A helical surface that mixes greasy side chains with charged ones poses an awkward chemical problem: a binder has to cover the nonpolar parts while leaving each polar group a partner or access to water. The surface here belongs to an AlpA-family transcriptional regulator from Burkholderiaceae, possibly one domain of the full protein, and the binder is an antibody Fv.

Target sequence: MHPVISSLGTNLTDDRHLRPNAAAEYLGIGLSTLFKYAKYDPTFPKGIKLSTKCTVYSMRSLAEWVHSKRAA

Starting Fv: VH: DVQLKQSGPGLVQPSQSLSITCTVSGFSLTSKGVHWVRQSPGKGLEWLGVIGQSGSIDYNAAFISRLTISKDNSKSQVFFKMNSLQANDTGIYYCGRKLFLGIIDYWGQGTSVTVSS VL: DIQMTQTTSSLSASLGDRVTISCRASQDILRFLNWYQQKPDGTVKLLIYYASKLQSGVPSRFSGSGSGTDYSLTISNLEQEDIATYFCQQGIGRPVTFGGGTKLEIK

Predicted starting complex, target first:
Amino acid sequence: MHPVISSLGTNLTDDRHLRPNAAAEYLGIGLSTLFKYAKYDPTFPKGIKLSTKCTVYSMRSLAEWVHSKRAA
Amino acid sequence: DVQLKQSGPGLVQPSQSLSITCTVSGFSLTSKGVHWVRQSPGKGLEWLGVIGQSGSIDYNAAFISRLTISKDNSKSQVFFKMNSLQANDTGIYYCGRKLFLGIIDYWGQGTSVTVSS
Amino acid sequence: DIQMTQTTSSLSASLGDRVTISCRASQDILRFLNWYQQKPDGTVKLLIYYASKLQSGVPSRFSGSGSGTDYSLTISNLEQEDIATYFCQQGIGRPVTFGGGTKLEIK
């Protein structure tokens, strides 16, 4: 049903993954704001759960998300 | 008014260490991070690393073996130390306020560094 | 690493001219392209961020454009104070990288 945001995420740069603190800093927002976006914004990149306490975000996907917000 | 003011020696002997202090005002280091960038005749502008508001650090891989960035939030100071300087490390070293996605909106005045031959 | 290329290293123009400085990225940087001005005394200022957004306090004769891999900075109505070197920069990837700079002189 929902479109898959994939394949275009094949990055030519290293596909660096960021823990939530580093992801928030990359985006220039607070950690609590990052979690608010992750919970309530359906367009926010899905975190990759490596374990119950380890979620990471693709750096490229975060940049693409910021780009899509500014284009809207 | 946002300002970044830099201090540190201008002349360094080969193989010695460079230390620069970037003192910030008009913002808190708990709110925004700081980038370090240098300019050299041979390589132009090179990004050296960044320290984020949480204290997390990302270094340019080319410098990670000899570069240490740290800060003291209560003193509004960011510290830059690079070891084992050689002649090709001669240049101007800048600190700059980090915004999102690599924007550097305010720059320090620069620290001119000469590594004597 | 994302390479940033400014093929023109120096440029001469007259007061009042319109000049355009080009910058190319080695891959799509999603308009996360910034422009900086370095004055002869070494002072650096942000001019443009996100390809086309004017930083506060920057004269409106400066403008930026582009997308994907190709970007440009335009200075209309060139003034004496615009003598400087102009650098493009991407911050989307790591390491952060800059173009080689374009030195603008007024003849």

Every structure and outcome below is computed, and none has been checked by experiment. Numbering runs sequentially along each chain, without an antibody numbering scheme.

In the starting model, heavy-chain CDR-H2 gathers around the target's Glu25, and CDR-H3 lies against its Tyr26, Leu27 and Val66. The light-chain loops cover the target helix carrying Ala63 and His67 and reach across to Arg16. Each variant is compared with the parent sequence, meaning the best design up to that point.

Light-chain Lys53Tyr comes out far behind in the prediction. This CDR-L2 lysine has no stable contact with the target, yet with tyrosine in its place the complex cannot be modelled reliably. The edit trades a flexible cation for a bulky ring, but the contacts do not explain why that costs so much.

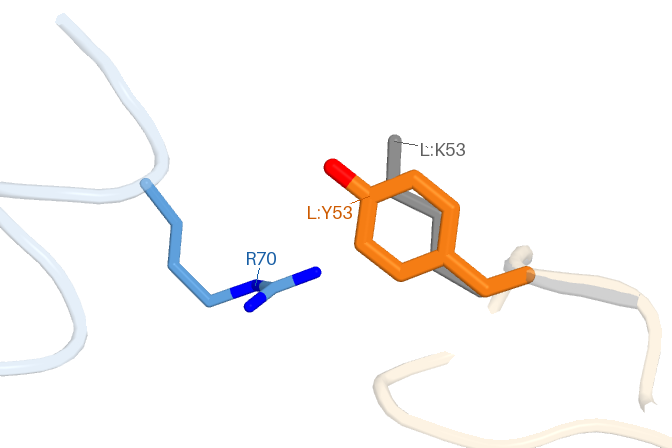
Light-chain Lys53Tyr near the target's Arg70, with the variant overlaid on the parent's pose, the old side chain in gray, the new one in orange and target residues in blue. Throughout, dashed lines are the polar contacts of just the one model drawn; the description keeps to bonds found in a majority of the models.

Heavy-chain Gly52Asn underperforms badly in silico. The CDR-H2 glycine only grazes the target's Glu25, and the asparagine variant has no dependable binding geometry. Neighbouring heavy-chain Ser54 and Ser56 both hydrogen-bond to that glutamate, so a side chain here may crowd the arrangement or alter the loop's shape.

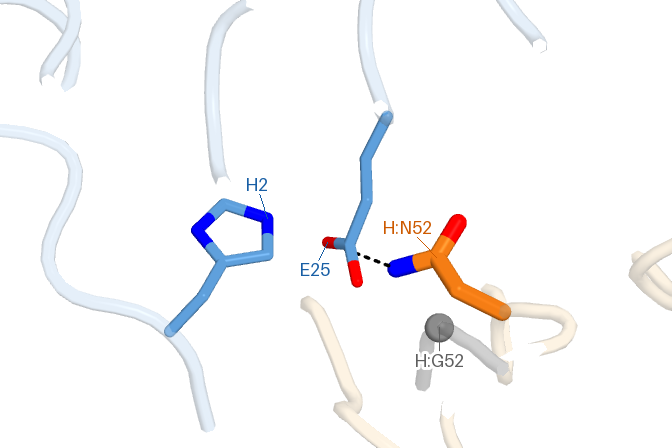
Heavy-chain Gly52Asn with the target's His2 and Glu25.

With light-chain Leu30Thr, the prediction falls far behind the parent sequence. The CDR-L1 leucine rests against the target's Arg60, Ala63, Glu64 and His67, and its backbone hydrogen-bonds to His67. The threonine variant cannot be placed with confidence. Being shorter and more polar, threonine probably covers this stretch of helix poorly.

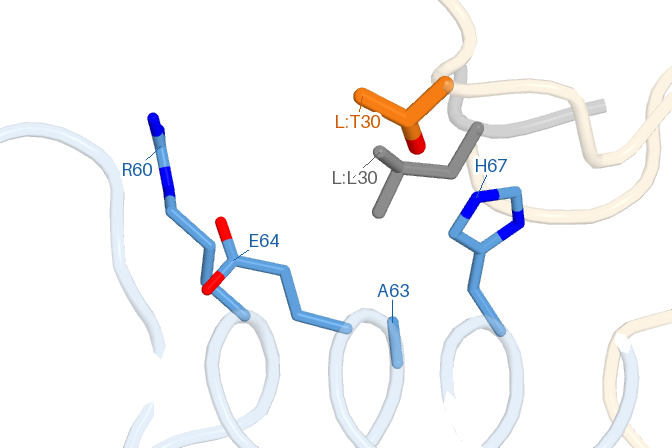
Light-chain Leu30Thr with the target's Arg60, Ala63, Glu64 and His67.

Heavy-chain Phe100Met comes out ahead in the prediction. Both side chains at this CDR-H3 position lie against the target's Leu27 and Val66, so a change of partners does not explain the gain. Methionine is still hydrophobic but can bend, and it may follow this surface better than a rigid ring does. The edit is carried into the parent sequence.

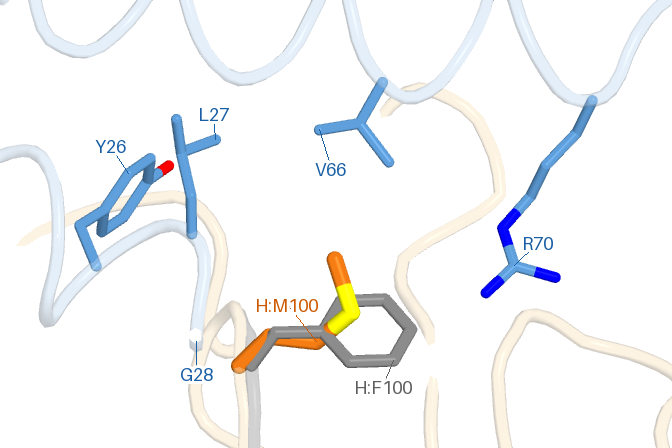
Heavy-chain Phe100Met with the target's Tyr26, Leu27, Gly28, Val66 and Arg70.

Light-chain Ile92Trp puts the design far behind in silico. In CDR-L3, the isoleucine touches the target's Ala63 while its backbone hydrogen-bonds to Tyr26. No trustworthy arrangement emerges with tryptophan. The likely trouble is size, since an indole needs much more room and could push the loop away from the target.

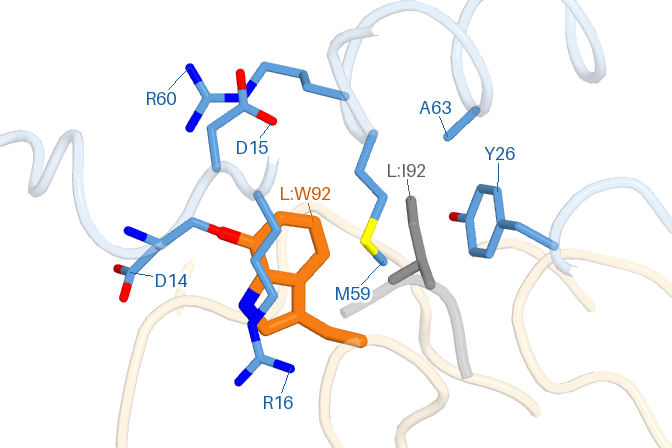
Light-chain Ile92Trp with target residues including Arg16, Tyr26, Met59, Arg60 and Ala63.

For light-chain Leu30Ala, the outcome is a large underperformance in silico. The leucine spans the target helix from Arg60 to His67, whereas the alanine variant has no well-defined placement. A methyl group is nonpolar but has little reach, which suggests that removing threonine's hydroxyl is not enough and that side-chain length matters.

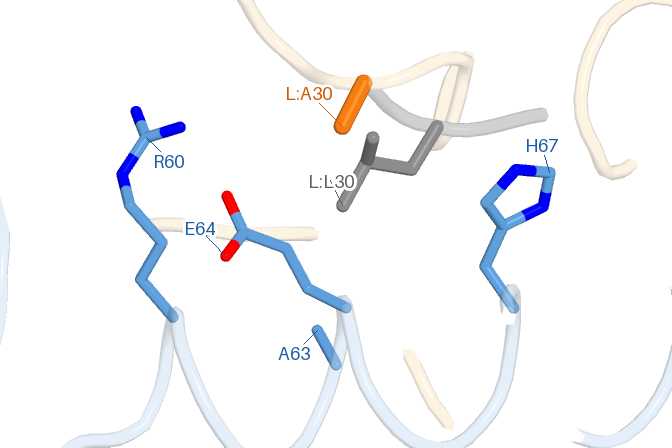
Light-chain Leu30Ala with the target's Arg60, Ala63, Glu64 and His67.

Light-chain Arg94Tyr comes out about level in the prediction. The CDR-L3 arginine lies against the target's Arg16 and Met59. Tyrosine keeps those contacts and adds a hydrogen bond from its backbone to Arg16. Removing a positive charge beside another looks attractive, but it brings no clear benefit, perhaps because either side chain mainly supplies a surface to lean on. The parent sequence keeps arginine.

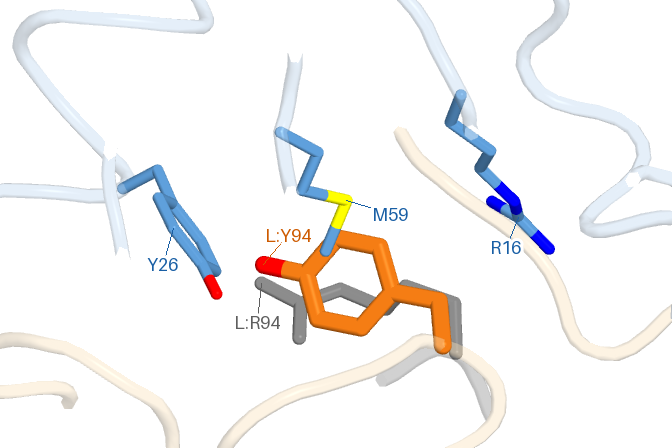
Light-chain Arg94Tyr with the target's Arg16, Tyr26 and Met59.

Light-chain Leu30Thr, now made alongside heavy-chain Met100, again lands far behind in the prediction. This time the model shows what changes: the backbone hydrogen bond to the target's His67 survives, but leucine's close fit against Arg60, Ala63, Glu64 and His67 is gone. That points to the side chain as an important contributor at this position.

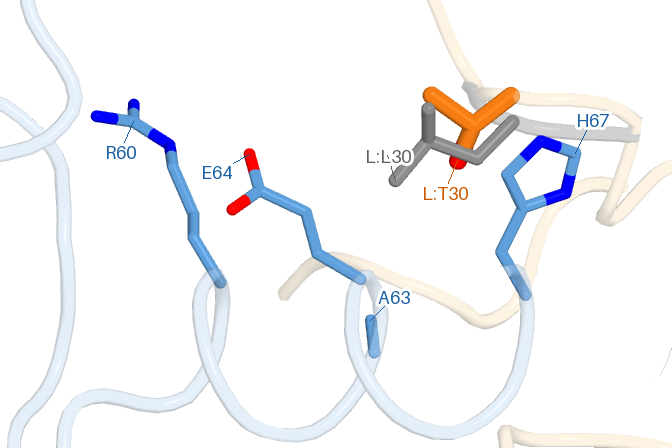
Light-chain Leu30Thr in the Met100 parent, with the target's Arg60, Ala63, Glu64 and His67.

The light-chain Gly93Asp variant underperforms by a wide margin in silico. This CDR-L3 glycine just brushes the target's Met59, and with aspartate the binding mode becomes uncertain. A short side chain holds its carboxylate close to the backbone, where it may be hard to keep hydrated. The loop may also need glycine's freedom to turn.

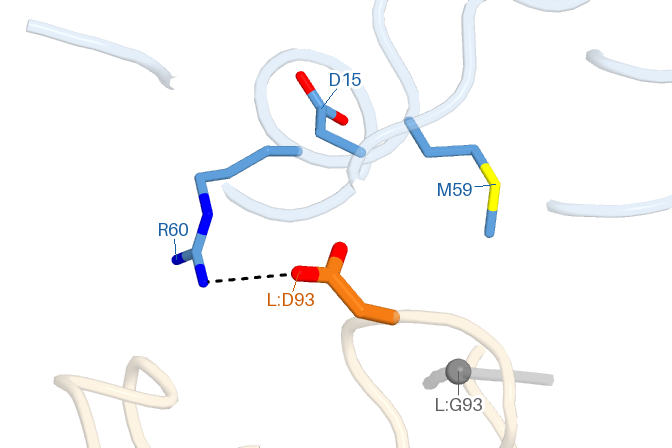
Light-chain Gly93Asp with the target's Asp15, Met59 and Arg60.

Light-chain Gly93Glu comes out behind in the prediction, though less severely. Where glycine only skims the target's Met59, glutamate forms a salt bridge with Arg60 but also approaches the like-charged Asp14.

The rest of the interface shifts too. The backbone hydrogen bond to the target's Tyr26 passes from light-chain Ile92 to Gly91, heavy-chain Met100 exchanges the target's Val66 for Gly28, and heavy-chain Asp58 settles against Arg16. The salt bridge apparently does not pay for the repulsion and rearrangement.

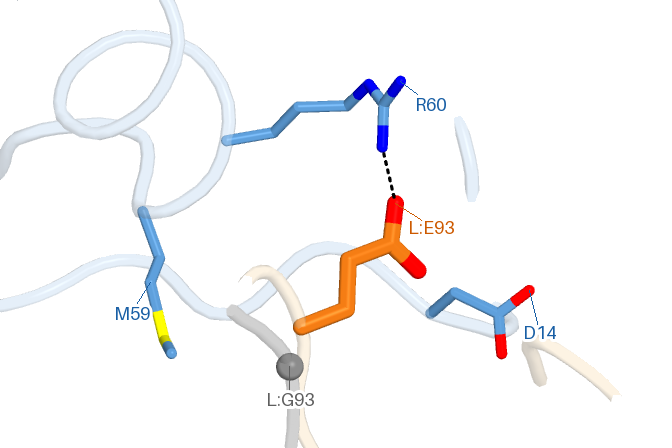
Light-chain Gly93Glu with the target's Asp14, Met59 and Arg60.

Light-chain Leu30Val trails the parent sequence by a long way in silico. Leucine's contacts along the target's Arg60 to His67 stretch give way to a complex that cannot be confidently modelled. Valine is hydrophobic, but it is a carbon shorter and branches next to the backbone, so it presumably cannot reach the same surface.

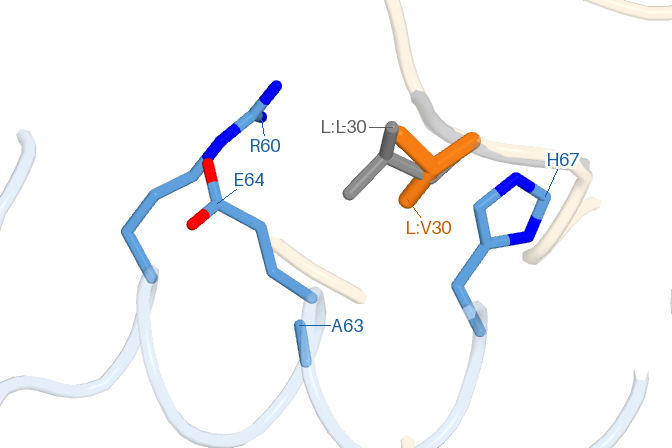
Light-chain Leu30Val overlaid on the parent's pose, with the target's Arg60, Ala63, Glu64 and His67.

Heavy-chain Leu101Arg comes out far behind in the prediction. This CDR-H3 leucine nestles against the target's Tyr26 and Val66 and makes a main-chain to main-chain hydrogen bond with Tyr26. The arginine variant finds no convincing fit. A long, charged side chain in such nonpolar surroundings would probably lose water without gaining a partner.

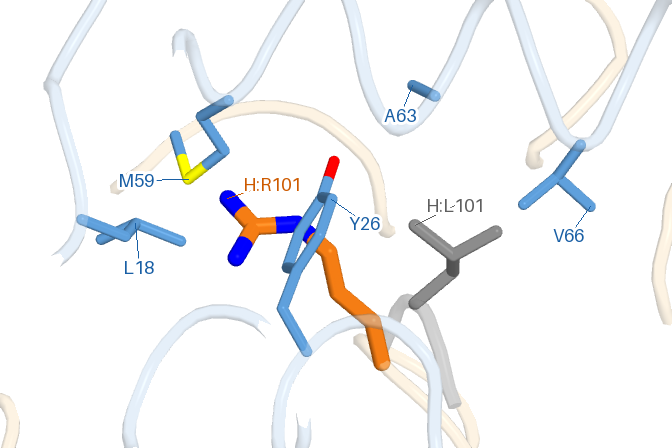
Heavy-chain Leu101Arg overlaid on the parent's pose, with the target's Leu18, Tyr26, Met59, Ala63 and Val66.

Heavy-chain Ser54Phe outperforms the parent sequence in silico. The CDR-H2 serine hydrogen-bonds to the target's Glu25 through both its hydroxyl and its backbone. Phenylalanine gives up the hydroxyl bond, keeps the backbone one, and lays its ring against Asn21, Glu25, Gly30 and Leu31.

The backbones of heavy-chain Gly55 and Ser56 also gain hydrogen bonds to Glu25. The ring thus seems to cover new surface while the loop keeps the carboxylate satisfied. Phe54 joins Met100 in the parent sequence.

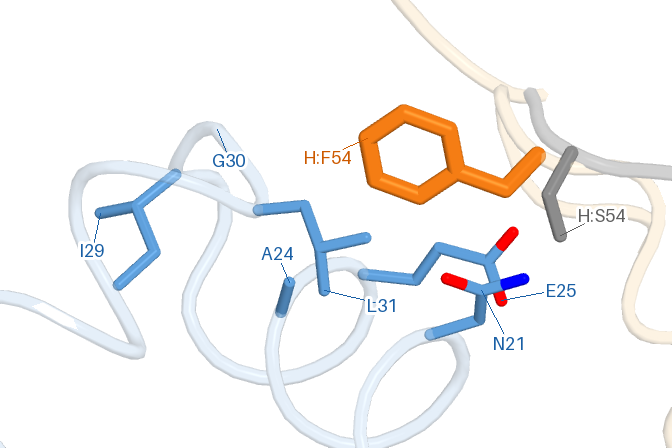
Heavy-chain Ser54Phe with the target's Asn21, Ala24, Glu25, Ile29, Gly30 and Leu31.

Light-chain Leu30Tyr underperforms in silico. In the current parent, leucine contacts the target's Glu64 and His67 and hydrogen-bonds to His67 through its backbone. Tyrosine preserves all of this and adds a hydrogen bond to Glu64, while heavy-chain Gln53 loses its bond to the backbone of the target's Ile29.

The loss is milder than with the short side chains, which fits a need for reach. The larger ring may nudge the whole Fv, although the local contacts alone do not explain the setback.

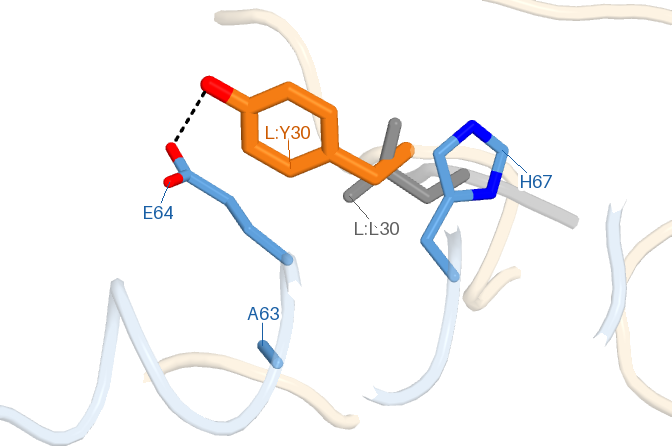
Light-chain Leu30Tyr with the target's Ala63, Glu64 and His67.

Heavy-chain Gly55His leaves the prediction essentially unchanged. Glycine and histidine make the same backbone hydrogen bond to the target's Glu25. Heavy-chain Phe54 gains a backbone bond to the target's Asn21 and contact with Ala24, and heavy-chain Lys98 moves against Glu25, but heavy-chain Gln53 loses its bond to Ile29. These changes may simply offset one another, and glycine stays.

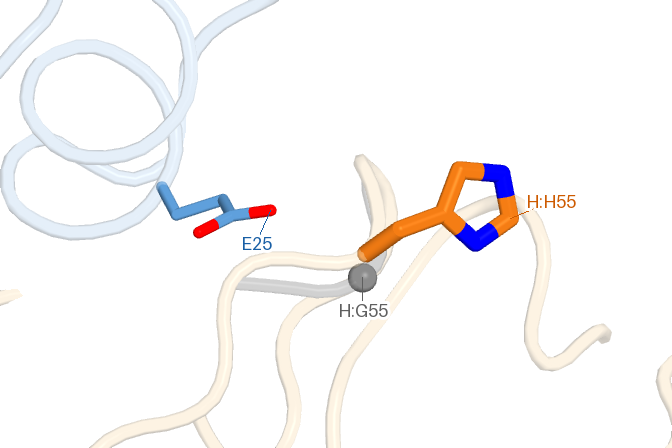
Heavy-chain Gly55His with the target's Glu25.

Light-chain Gln27Tyr performs about the same as the parent sequence in silico. The CDR-L1 glutamine makes no lasting contact with the target, and tyrosine reaches Arg60 only glancingly. A ring on the rim probably buries too little to matter, and the edit is not kept.

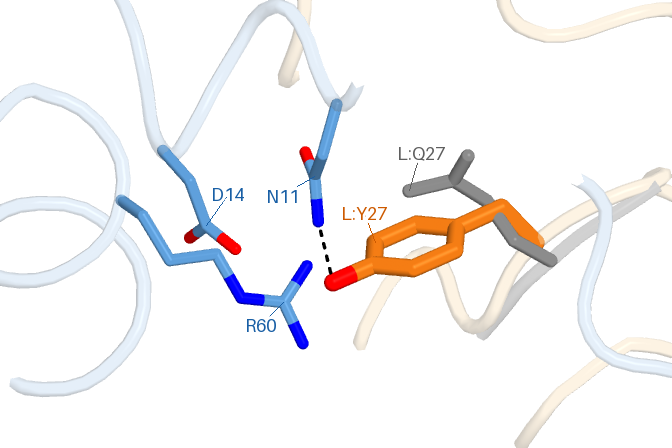
Light-chain Gln27Tyr with the target's Asn11, Asp14 and Arg60, with the parent binder overlaid on the variant's pose.

The best design overall carries heavy-chain Ser54Phe + Phe100Met with the original light chain. It comes out far ahead of the starting Fv in the prediction, although confidence in its modelled interface is only moderate.

Final Fv: VH: DVQLKQSGPGLVQPSQSLSITCTVSGFSLTSKGVHWVRQSPGKGLEWLGVIGQFGSIDYNAAFISRLTISKDNSKSQVFFKMNSLQANDTGIYYCGRKLMLGIIDYWGQGTSVTVSS VL: DIQMTQTTSSLSASLGDRVTISCRASQDILRFLNWYQQKPDGTVKLLIYYASKLQSGVPSRFSGSGSGTDYSLTISNLEQEDIATYFCQQGIGRPVTFGGGTKLEIK

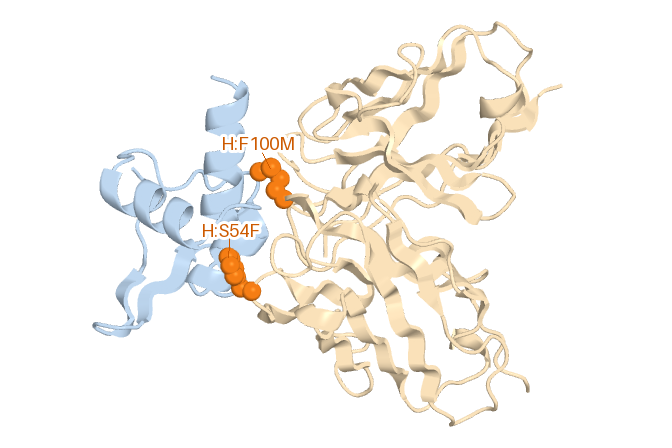
The final complex, with the target in pale blue, the binder in pale orange and the changed side chains, heavy-chain Phe54 and Met100, as orange spheres.

For this target, the predictions favor a nonpolar centre over its Tyr26, Leu27, Ala63 and Val66, supplied by flexible methionine at heavy-chain 100, leucine at heavy-chain 101 and isoleucine at light-chain 92. Around the target's Glu25 they favor backbone hydrogen bonds from heavy-chain 54 to 56, with an aromatic ring at 54 extending toward Gly30 and Leu31. Against the target's Glu64 and His67, light-chain 30 does best with leucine's length and shape. Light-chain Phe32 and Tyr50 also meet His67, and heavy-chain Asp58 pairs with the target's Arg16, though these positions go untested.

The predictions disfavor shortening light-chain 30 or enlarging it to tyrosine, putting tryptophan at light-chain 92, and placing arginine at heavy-chain 101. They also favor keeping the glycines at heavy-chain 52 and light-chain 93, and the lysine at light-chain 53 despite its lack of steady contact. Light-chain 27 and 94 and heavy-chain 55 accept the rings tried there without a clear gain. An extra hydrogen bond or salt bridge is not enough on its own here, and the modelled gains come from hydrophobic side chains that appear to fit the surface while preserving the backbone bonds around them.